# Substitutions in a minibinder against CheD

The target is the probable chemoreceptor glutamine deamidase CheD.

Target sequence: MSQAVNVGISDMKIVNVPNGLISYALGSCVGICIIDKAAKIAGMAHIMLPYNNNSDKSNVFKYADTGIDEMIRQMERLGGLRSRMIAKIAGGAKMFDIKGSSTIGNIGERNVAATKETLQKLKIKLFAEDVGLNYGRTITFDSVTGNLTIKSFGKDLKVI

Starting binder sequence: ESLTLRVIKLALEKLKEIGDKMRYKKAQSLQREARKFVESGSDDLDEFIALAETLKALAREVFQ

Folding the sequences together gives this model.
Amino acid sequence: MSQAVNVGISDMKIVNVPNGLISYALGSCVGICIIDKAAKIAGMAHIMLPYNNNSDKSNVFKYADTGIDEMIRQMERLGGLRSRMIAKIAGGAKMFDIKGSSTIGNIGERNVAATKETLQKLKIKLFAEDVGLNYGRTITFDSVTGNLTIKSFGKDLKVI
Amino acid sequence: ESLTLRVIKLALEKLKEIGDKMRYKKAQSLQREARKFVESGSDDLDEFIALAETLKALAREVFQ
Repeated sequence: MSQAVNVGISDMKIVNVPNGLISYALGSCVGICIIDKAAKIAGMAHIMLPYNNNSDKSNVFKYADTGIDEMIRQMERLGGLRSRMIAKIAGGAKMFDIKGSSTIGNIGERNVAATKETLQKLKIKLFAEDVGLNYGRTITFDSVTGNLTIKSFGKDLKVI
Repeated sequence: ESLTLRVIKLALEKLKEIGDKMRYKKAQSLQREARKFVESGSDDLDEFIALAETLKALAREVFQ
């Protein structure tokens, strides 16, 4: 088994250097990766929906707004400082085009927008992104380098 | 049993057969979320689409 810690759907993990983080099969969901190199910690959240409008306390990591906030708070409790944190994100695809123009099929786009809005409100710098389009992604976040590696079926690896 | 849950079950069986423990854990996470969605009786289309797209991405990697 690799040293990469698996991040499930609607889930969040924080690791210490040199352990990595991996999340498989990002469709419309967004993977949010945050690192504080001085504190030697990295986090990854795999959010599914843009906003926790109904104050769902059963799983804050299902939503971009509550999921990102809680990940940052946990990183702060481990010695992280927001001023040192940088974020990289991936996902937010649209993989079904049943009607071609339906707002129903735009959840990936809304997830990306909510993620960016939340990072901005929380004062976390967004350094890189690989979002949208129409294919699934598997992402690996390296806590040593801060590199986010993106693998999609039939495509060359991308590092951002 | 919904079609979505049946496909996830097949993906889990394949992942166990080939010994891919990391993707197996991810498929279990998807199964848990899909079961919650089905059992809640929810008609939230956003959540349904998010689950379906995650399954499509996983299936492509598993069943190539």

All structures and effects on binding described here are computational predictions, not measurements.

## 1. Serine in place of Glu53

Glu53, in the binder's third helix, lies against target Lys94 and hydrogen-bonds to Ser28 and the backbone of Met95 and Phe96. With serine there, the modelled interface improves, and this candidate becomes the template for further substitutions. Serine retains only a bond to the Ser28 backbone and contact with Met95. Burying glutamate's charge may cost more than its extra hydrogen bonds repay.

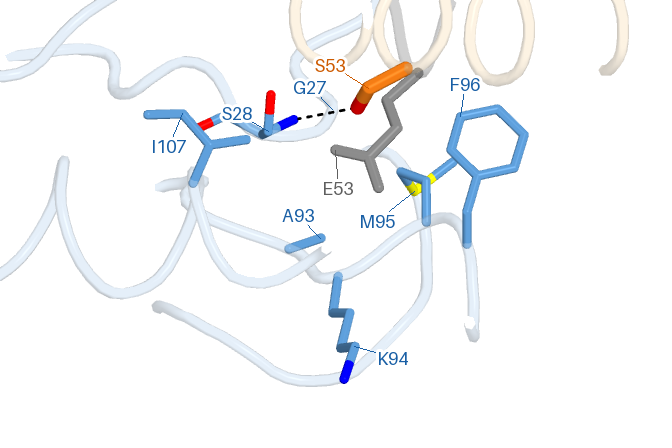
Serine (orange) in place of binder Glu53 (gray), with target residues including Ser28, Met95 and Phe96 in blue. The close-ups each come from a single predicted structure, whose polar contacts are dashed; the discussion ignores those that don't recur across predictions.

## 2. Serine in place of Lys25

Lys25, in the binder's second helix, only grazes target Asn6. Serine leaves predicted affinity about level, and the template stands. It too scarcely reaches Asn6, so little seems to be lost or gained.

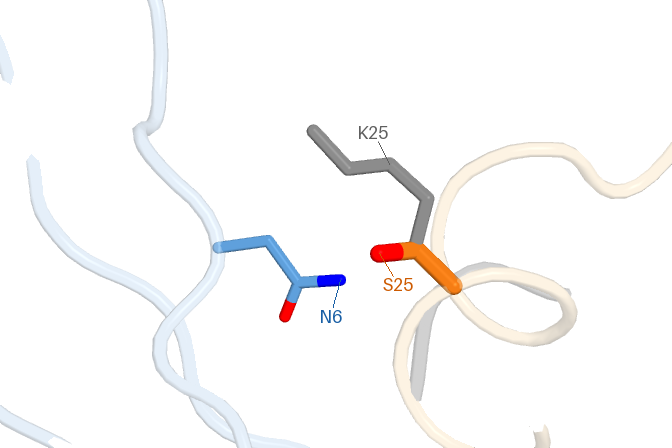
Serine in place of binder Lys25, with target Asn6.

## 3. Glutamate in place of Lys25

This candidate reverses the charge of the same binder lysine beside target Asn6. Predicted affinity rises, and Glu25 joins the template. Glutamate hydrogen-bonds to Asn6, a likelier explanation than removal of the positive charge, which serine also achieves.

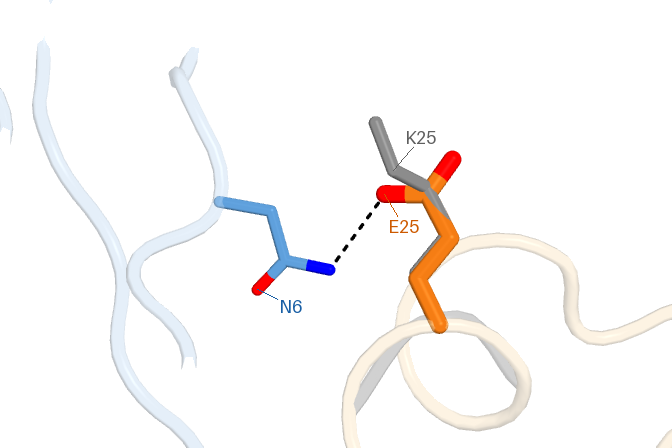
Glutamate in place of binder Lys25, with target Asn6.

## 4. Glycine in place of Glu33

Glu33, in the binder's second helix, rests against target Ile9. With glycine, the modelled interface deteriorates sharply, so glutamate stays. Glycine makes no lasting target contact, and binder Ser29 loses its contact with target Gly8. Glycine's flexibility may also destabilize the helix.

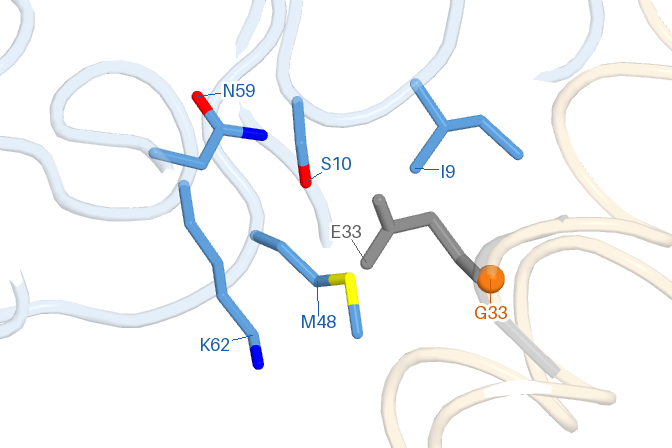
Glycine in place of binder Glu33, with target Ile9, Met48 and Lys62.

## 5. Tyrosine in place of Ala57

Ala57, in the binder's third helix, touches target Ala25. The tyrosine candidate performs much like the template in silico and is set aside. Tyrosine additionally reaches target Gly136, Arg137 and Phe153 and hydrogen-bonds to Thr138. However, binder Glu61, Leu58 and Gln64 lose their respective contacts with Thr138, Ala25 and Phe153, so gains and losses plausibly cancel.

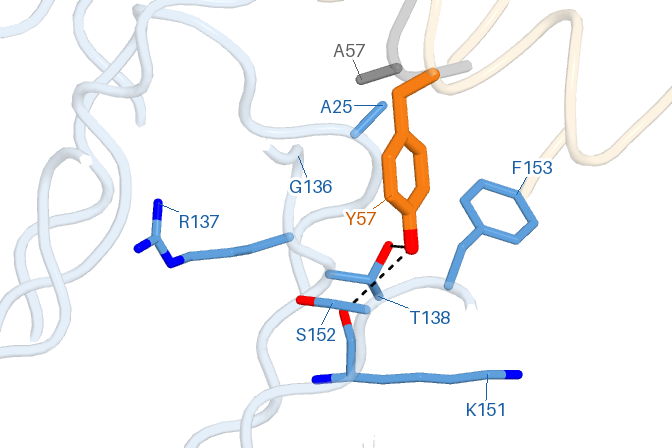
Tyrosine in place of binder Ala57, with target Ala25, Thr138 and Phe153.

## 6. Arginine in place of Lys26

From the binder's second helix, Lys26 lies along target Gly8, Ile9 and Tyr24, hydrogen-bonding to Ser23, His46 and the backbone of Val7 and Tyr24. The arginine candidate is predicted to bind far more weakly and is dropped. Arginine keeps those polar partners and loses only Gly8, so the contacts hardly explain the decline. Its broader charged group may fit poorly.

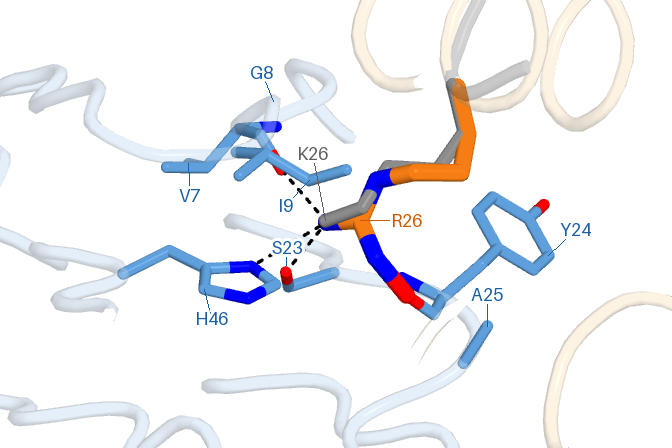
Arginine in place of binder Lys26, with target Val7, Ser23, Tyr24 and His46.

## 7. Methionine in place of Ser29

Ser29, in the binder's second helix, sits against target Gly8 and hydrogen-bonds to the Ile9 backbone. Predicted affinity falls steeply with methionine, and the template keeps serine. Methionine touches target Gly8 and Asp11 but forfeits the hydrogen bond, while binder Leu30 loses contact with Ile9. This close approach to the target backbone probably suits a small polar residue.

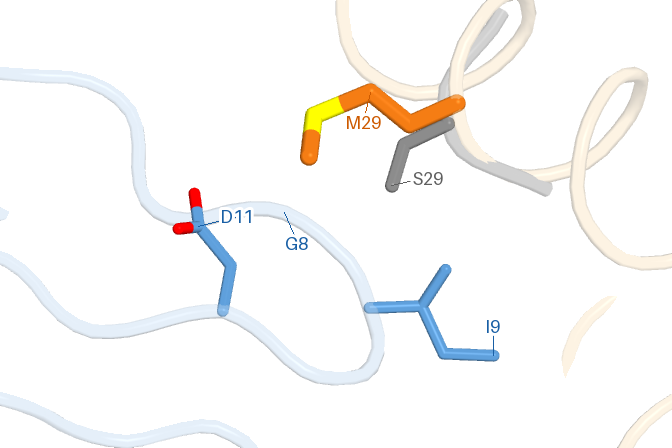
Methionine in place of binder Ser29, with target Gly8, Ile9 and Asp11.

## 8. Isoleucine in place of Lys26

This substitution removes the amine through which binder Lys26 bonds to target Val7, Ser23, Tyr24 and His46. Predicted affinity hardly moves, leaving the template unchanged. Isoleucine touches only target Asn6 and Tyr24, which suggests that lysine's hydrogen bonds do little more than offset the cost of burying its charge.

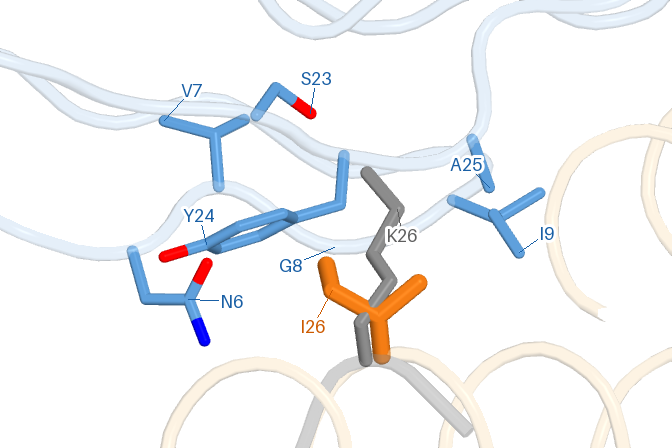
Isoleucine in place of binder Lys26, with target Asn6, Ile9 and Tyr24.

## 9. Glutamine in place of Met22

Met22, in the binder's second helix, leans on target Asn6 and Tyr24, and its backbone hydrogen-bonds to Asn6. The glutamine candidate underperforms in silico and is not retained. Glutamine keeps that bond and adds others to Tyr24 and the target backbone at Ala4, but no longer nestles against Asn6. In this template, the polar gains may not replace methionine's nonpolar contact.

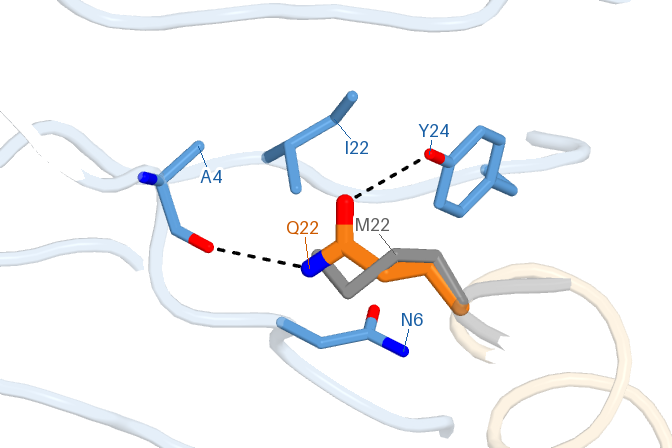
Glutamine in place of binder Met22, with target Ala4, Asn6 and Tyr24.

## 10. Threonine in place of Leu58

Leu58, in the binder's third helix, meets target Ala25. Threonine brings a large fall in predicted affinity, so leucine remains. The shorter side chain hardly reaches Ala25, and binder Glu25 and Lys26 lose their bonds to target Asn6 and Val7, respectively. Leucine may therefore help position the neighbouring helix as well.

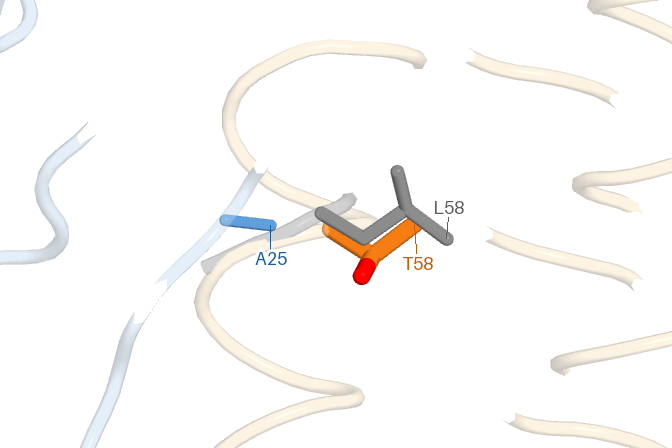
Threonine in place of binder Leu58, with target Ala25.

## 11. Valine in place of Leu45

Leu45, early in the binder's third helix, contacts target Ile104. Valine makes no appreciable difference in silico and is not adopted. It only brushes Ile104, suggesting that close contact here contributes little.

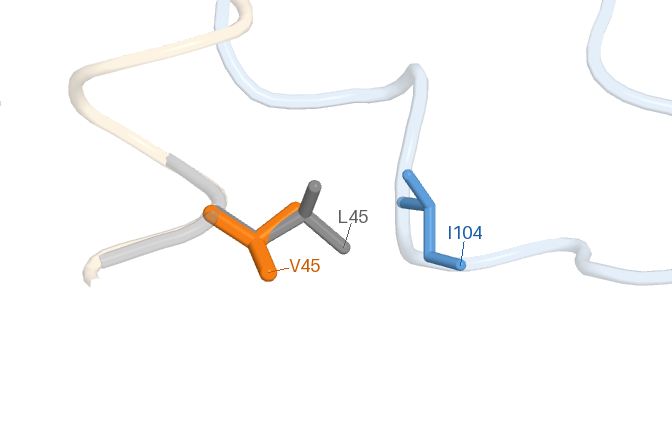
Valine in place of binder Leu45, with target Ile104.

## 12. Phenylalanine in place of Lys26

An aromatic ring replaces the binder lysine that hydrogen-bonds to target Val7, Ser23, Tyr24 and His46. This candidate is predicted to bind more tightly and becomes the template. Phenylalanine fits against target Gly8, Ile9, Tyr24, Ala25 and His46. Binder Glu33 also gains contact with target Met48 and a salt bridge to Lys62, although binder Leu30 leaves Ile9. The ring probably fills the site better than isoleucine, without burying a charge as lysine and arginine would.

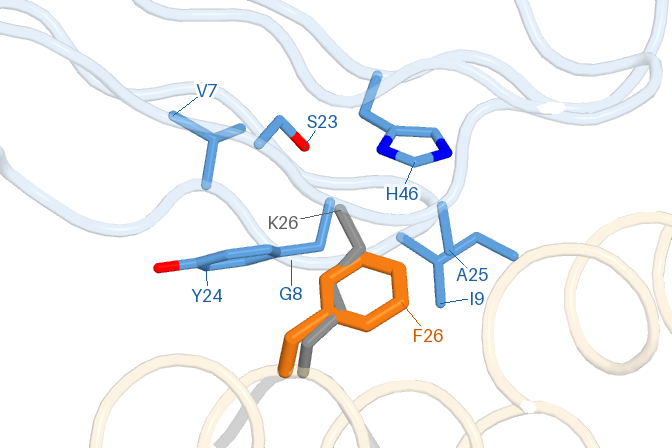
Phenylalanine in place of binder Lys26, with target Gly8, Ile9, Tyr24, Ala25 and His46.

## 13. Threonine in place of Ser53

In the current template, binder Ser53 touches target Gly27 and Met95. With threonine, predicted affinity is essentially unchanged, and serine stays. Threonine adds hydrogen bonds to target Ser28 and contact with Phe96, without evident benefit. Either small, neutral side chain seems to suit the site first occupied by glutamate.

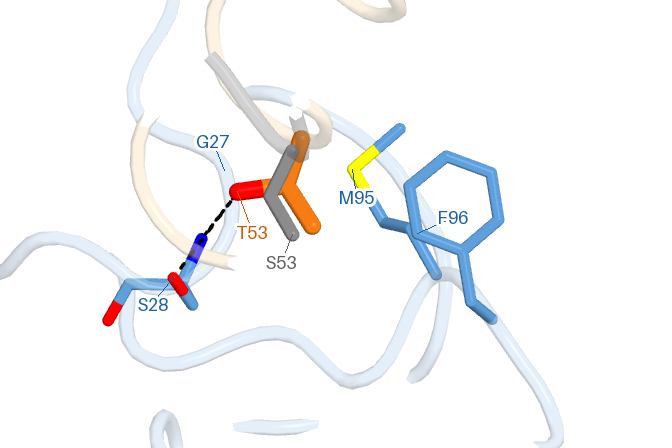
Threonine in place of binder Ser53, with target Gly27, Ser28, Met95 and Phe96.

## 14. Aspartate in place of Glu47

Glu47, in the binder's third helix, lies alongside target Lys62 and forms a salt bridge with it. The aspartate candidate roughly matches the template in silico and does not replace it. Aspartate loses the close side-chain contact but preserves the bridge, so charge may matter more than length.

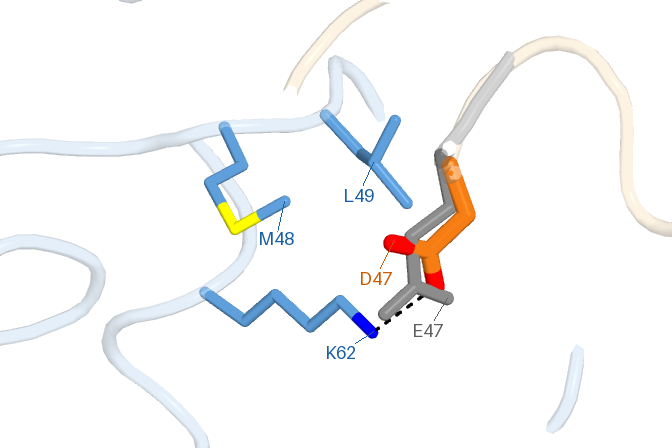
Aspartate in place of binder Glu47, with target Met48, Leu49 and Lys62.

## 15. Glutamine in place of Met22, alongside Phe26

Binder Met22 still contacts target Asn6 and Tyr24 when this substitution recurs in the Phe26 template. Predicted affinity holds steady, and methionine is kept. Glutamine again bonds to target Ala4 and Asn6, but touches Tyr24 without a hydrogen bond. Its cost apparently depends on the surrounding residues, though the contacts do not show why.

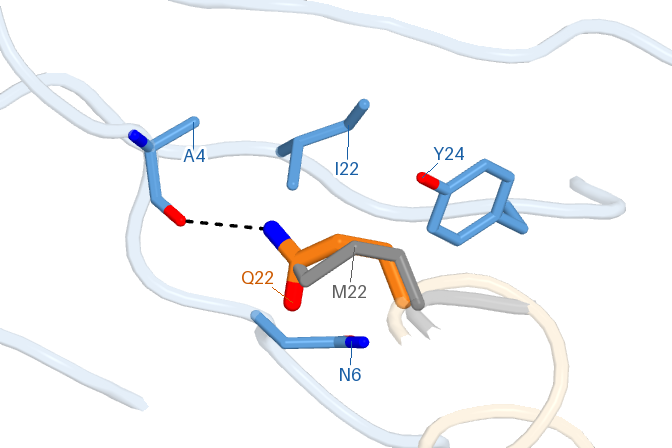
Glutamine in place of binder Met22, with target Ala4, Asn6, Ile22 and Tyr24.

## 16. Glutamate in place of Leu51

Leu51, in the binder's third helix, makes a nonpolar contact with target Met48. With glutamate, the modelled interface deteriorates greatly, and the candidate is discarded. The binder cannot be placed reliably on the target, so its new contacts are unknown. A charge in this hydrophobic position could disrupt either the interface or the binder's own fold.

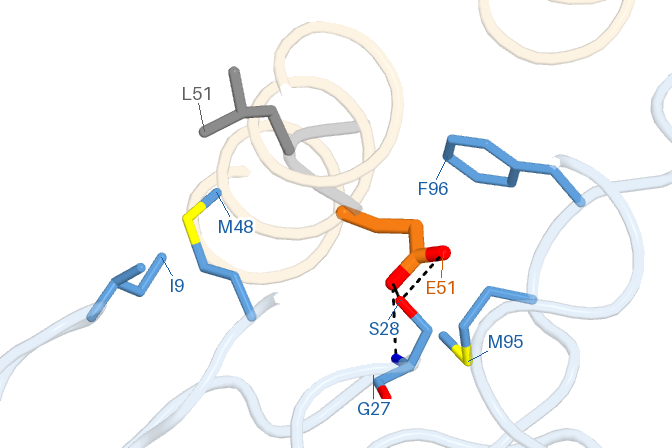
Glutamate in place of binder Leu51, with target Ile9, Met48 and Met95.

## 17. Methionine in place of Arg23

Arg23, in the binder's second helix, rests on target Tyr24. Methionine yields about the same predicted affinity, so the template keeps arginine. The Tyr24 contact persists, suggesting that it depends on a long side chain more than on charge. A new salt bridge between binder Glu61 and target Lys151 brings no evident advantage.

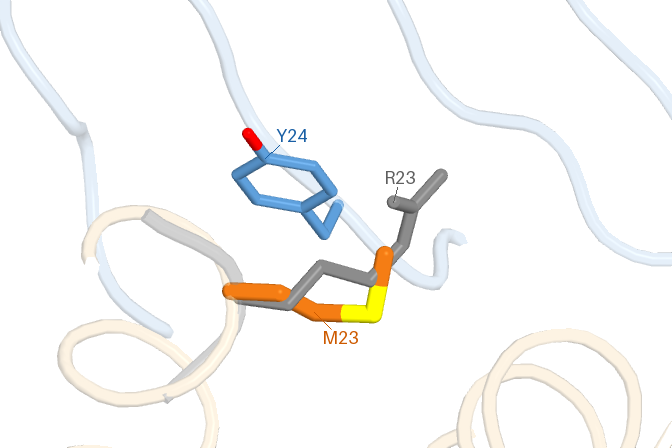
Methionine in place of binder Arg23, with target Tyr24.

## The resulting design and what the predictions favor

Candidate 12 is the best design overall, combining serine in place of Glu53, glutamate in place of Lys25 and phenylalanine in place of Lys26. It far outperforms the starting binder in silico, and its interface is predicted with confidence.

Final binder sequence: ESLTLRVIKLALEKLKEIGDKMRYEFAQSLQREARKFVESGSDDLDEFIALASTLKALAREVFQ

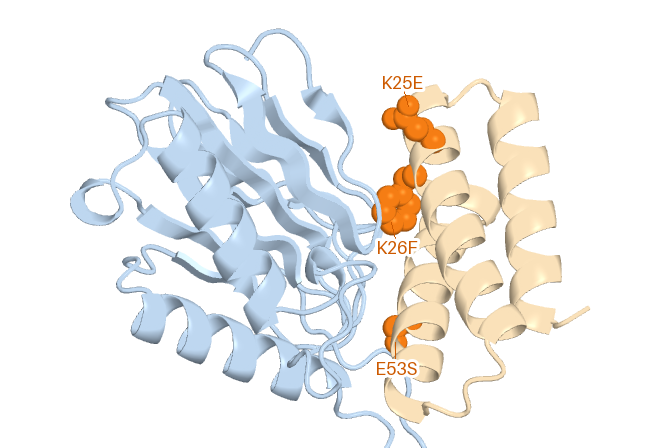
The final complex, with the target in pale blue, the binder in pale orange and the substituted side chains as orange spheres.

The predictions favor a binder that engages CheD through its second and third helices. On the second, they favor an aromatic ring at position 26 against target Ile9, Tyr24 and His46, a small hydrogen-bonding residue at 29 beside the Ile9 backbone, and glutamate at 33 reaching target Met48 and Lys62. Glutamate is also preferred at binder position 25, although its bond to target Asn6 is not among the final modelled contacts. Methionine is the safer choice at binder position 22.

On the third helix, the predictions favor leucines at 51 and 58, facing target Met48 and Ala25, and a small, neutral residue at 53 beside target Gly27 and Met95. Binder Asp46 and Glu47 supply salt bridges to target Arg110 and Lys62, and binder positions 23, 45, 47 and 57 tolerate the alternatives tried. The substitutions to avoid, on these predictions, are arginine at 26, a bulky residue such as methionine at 29, glycine at 33, a negative charge at 51 and a short polar side chain at 58.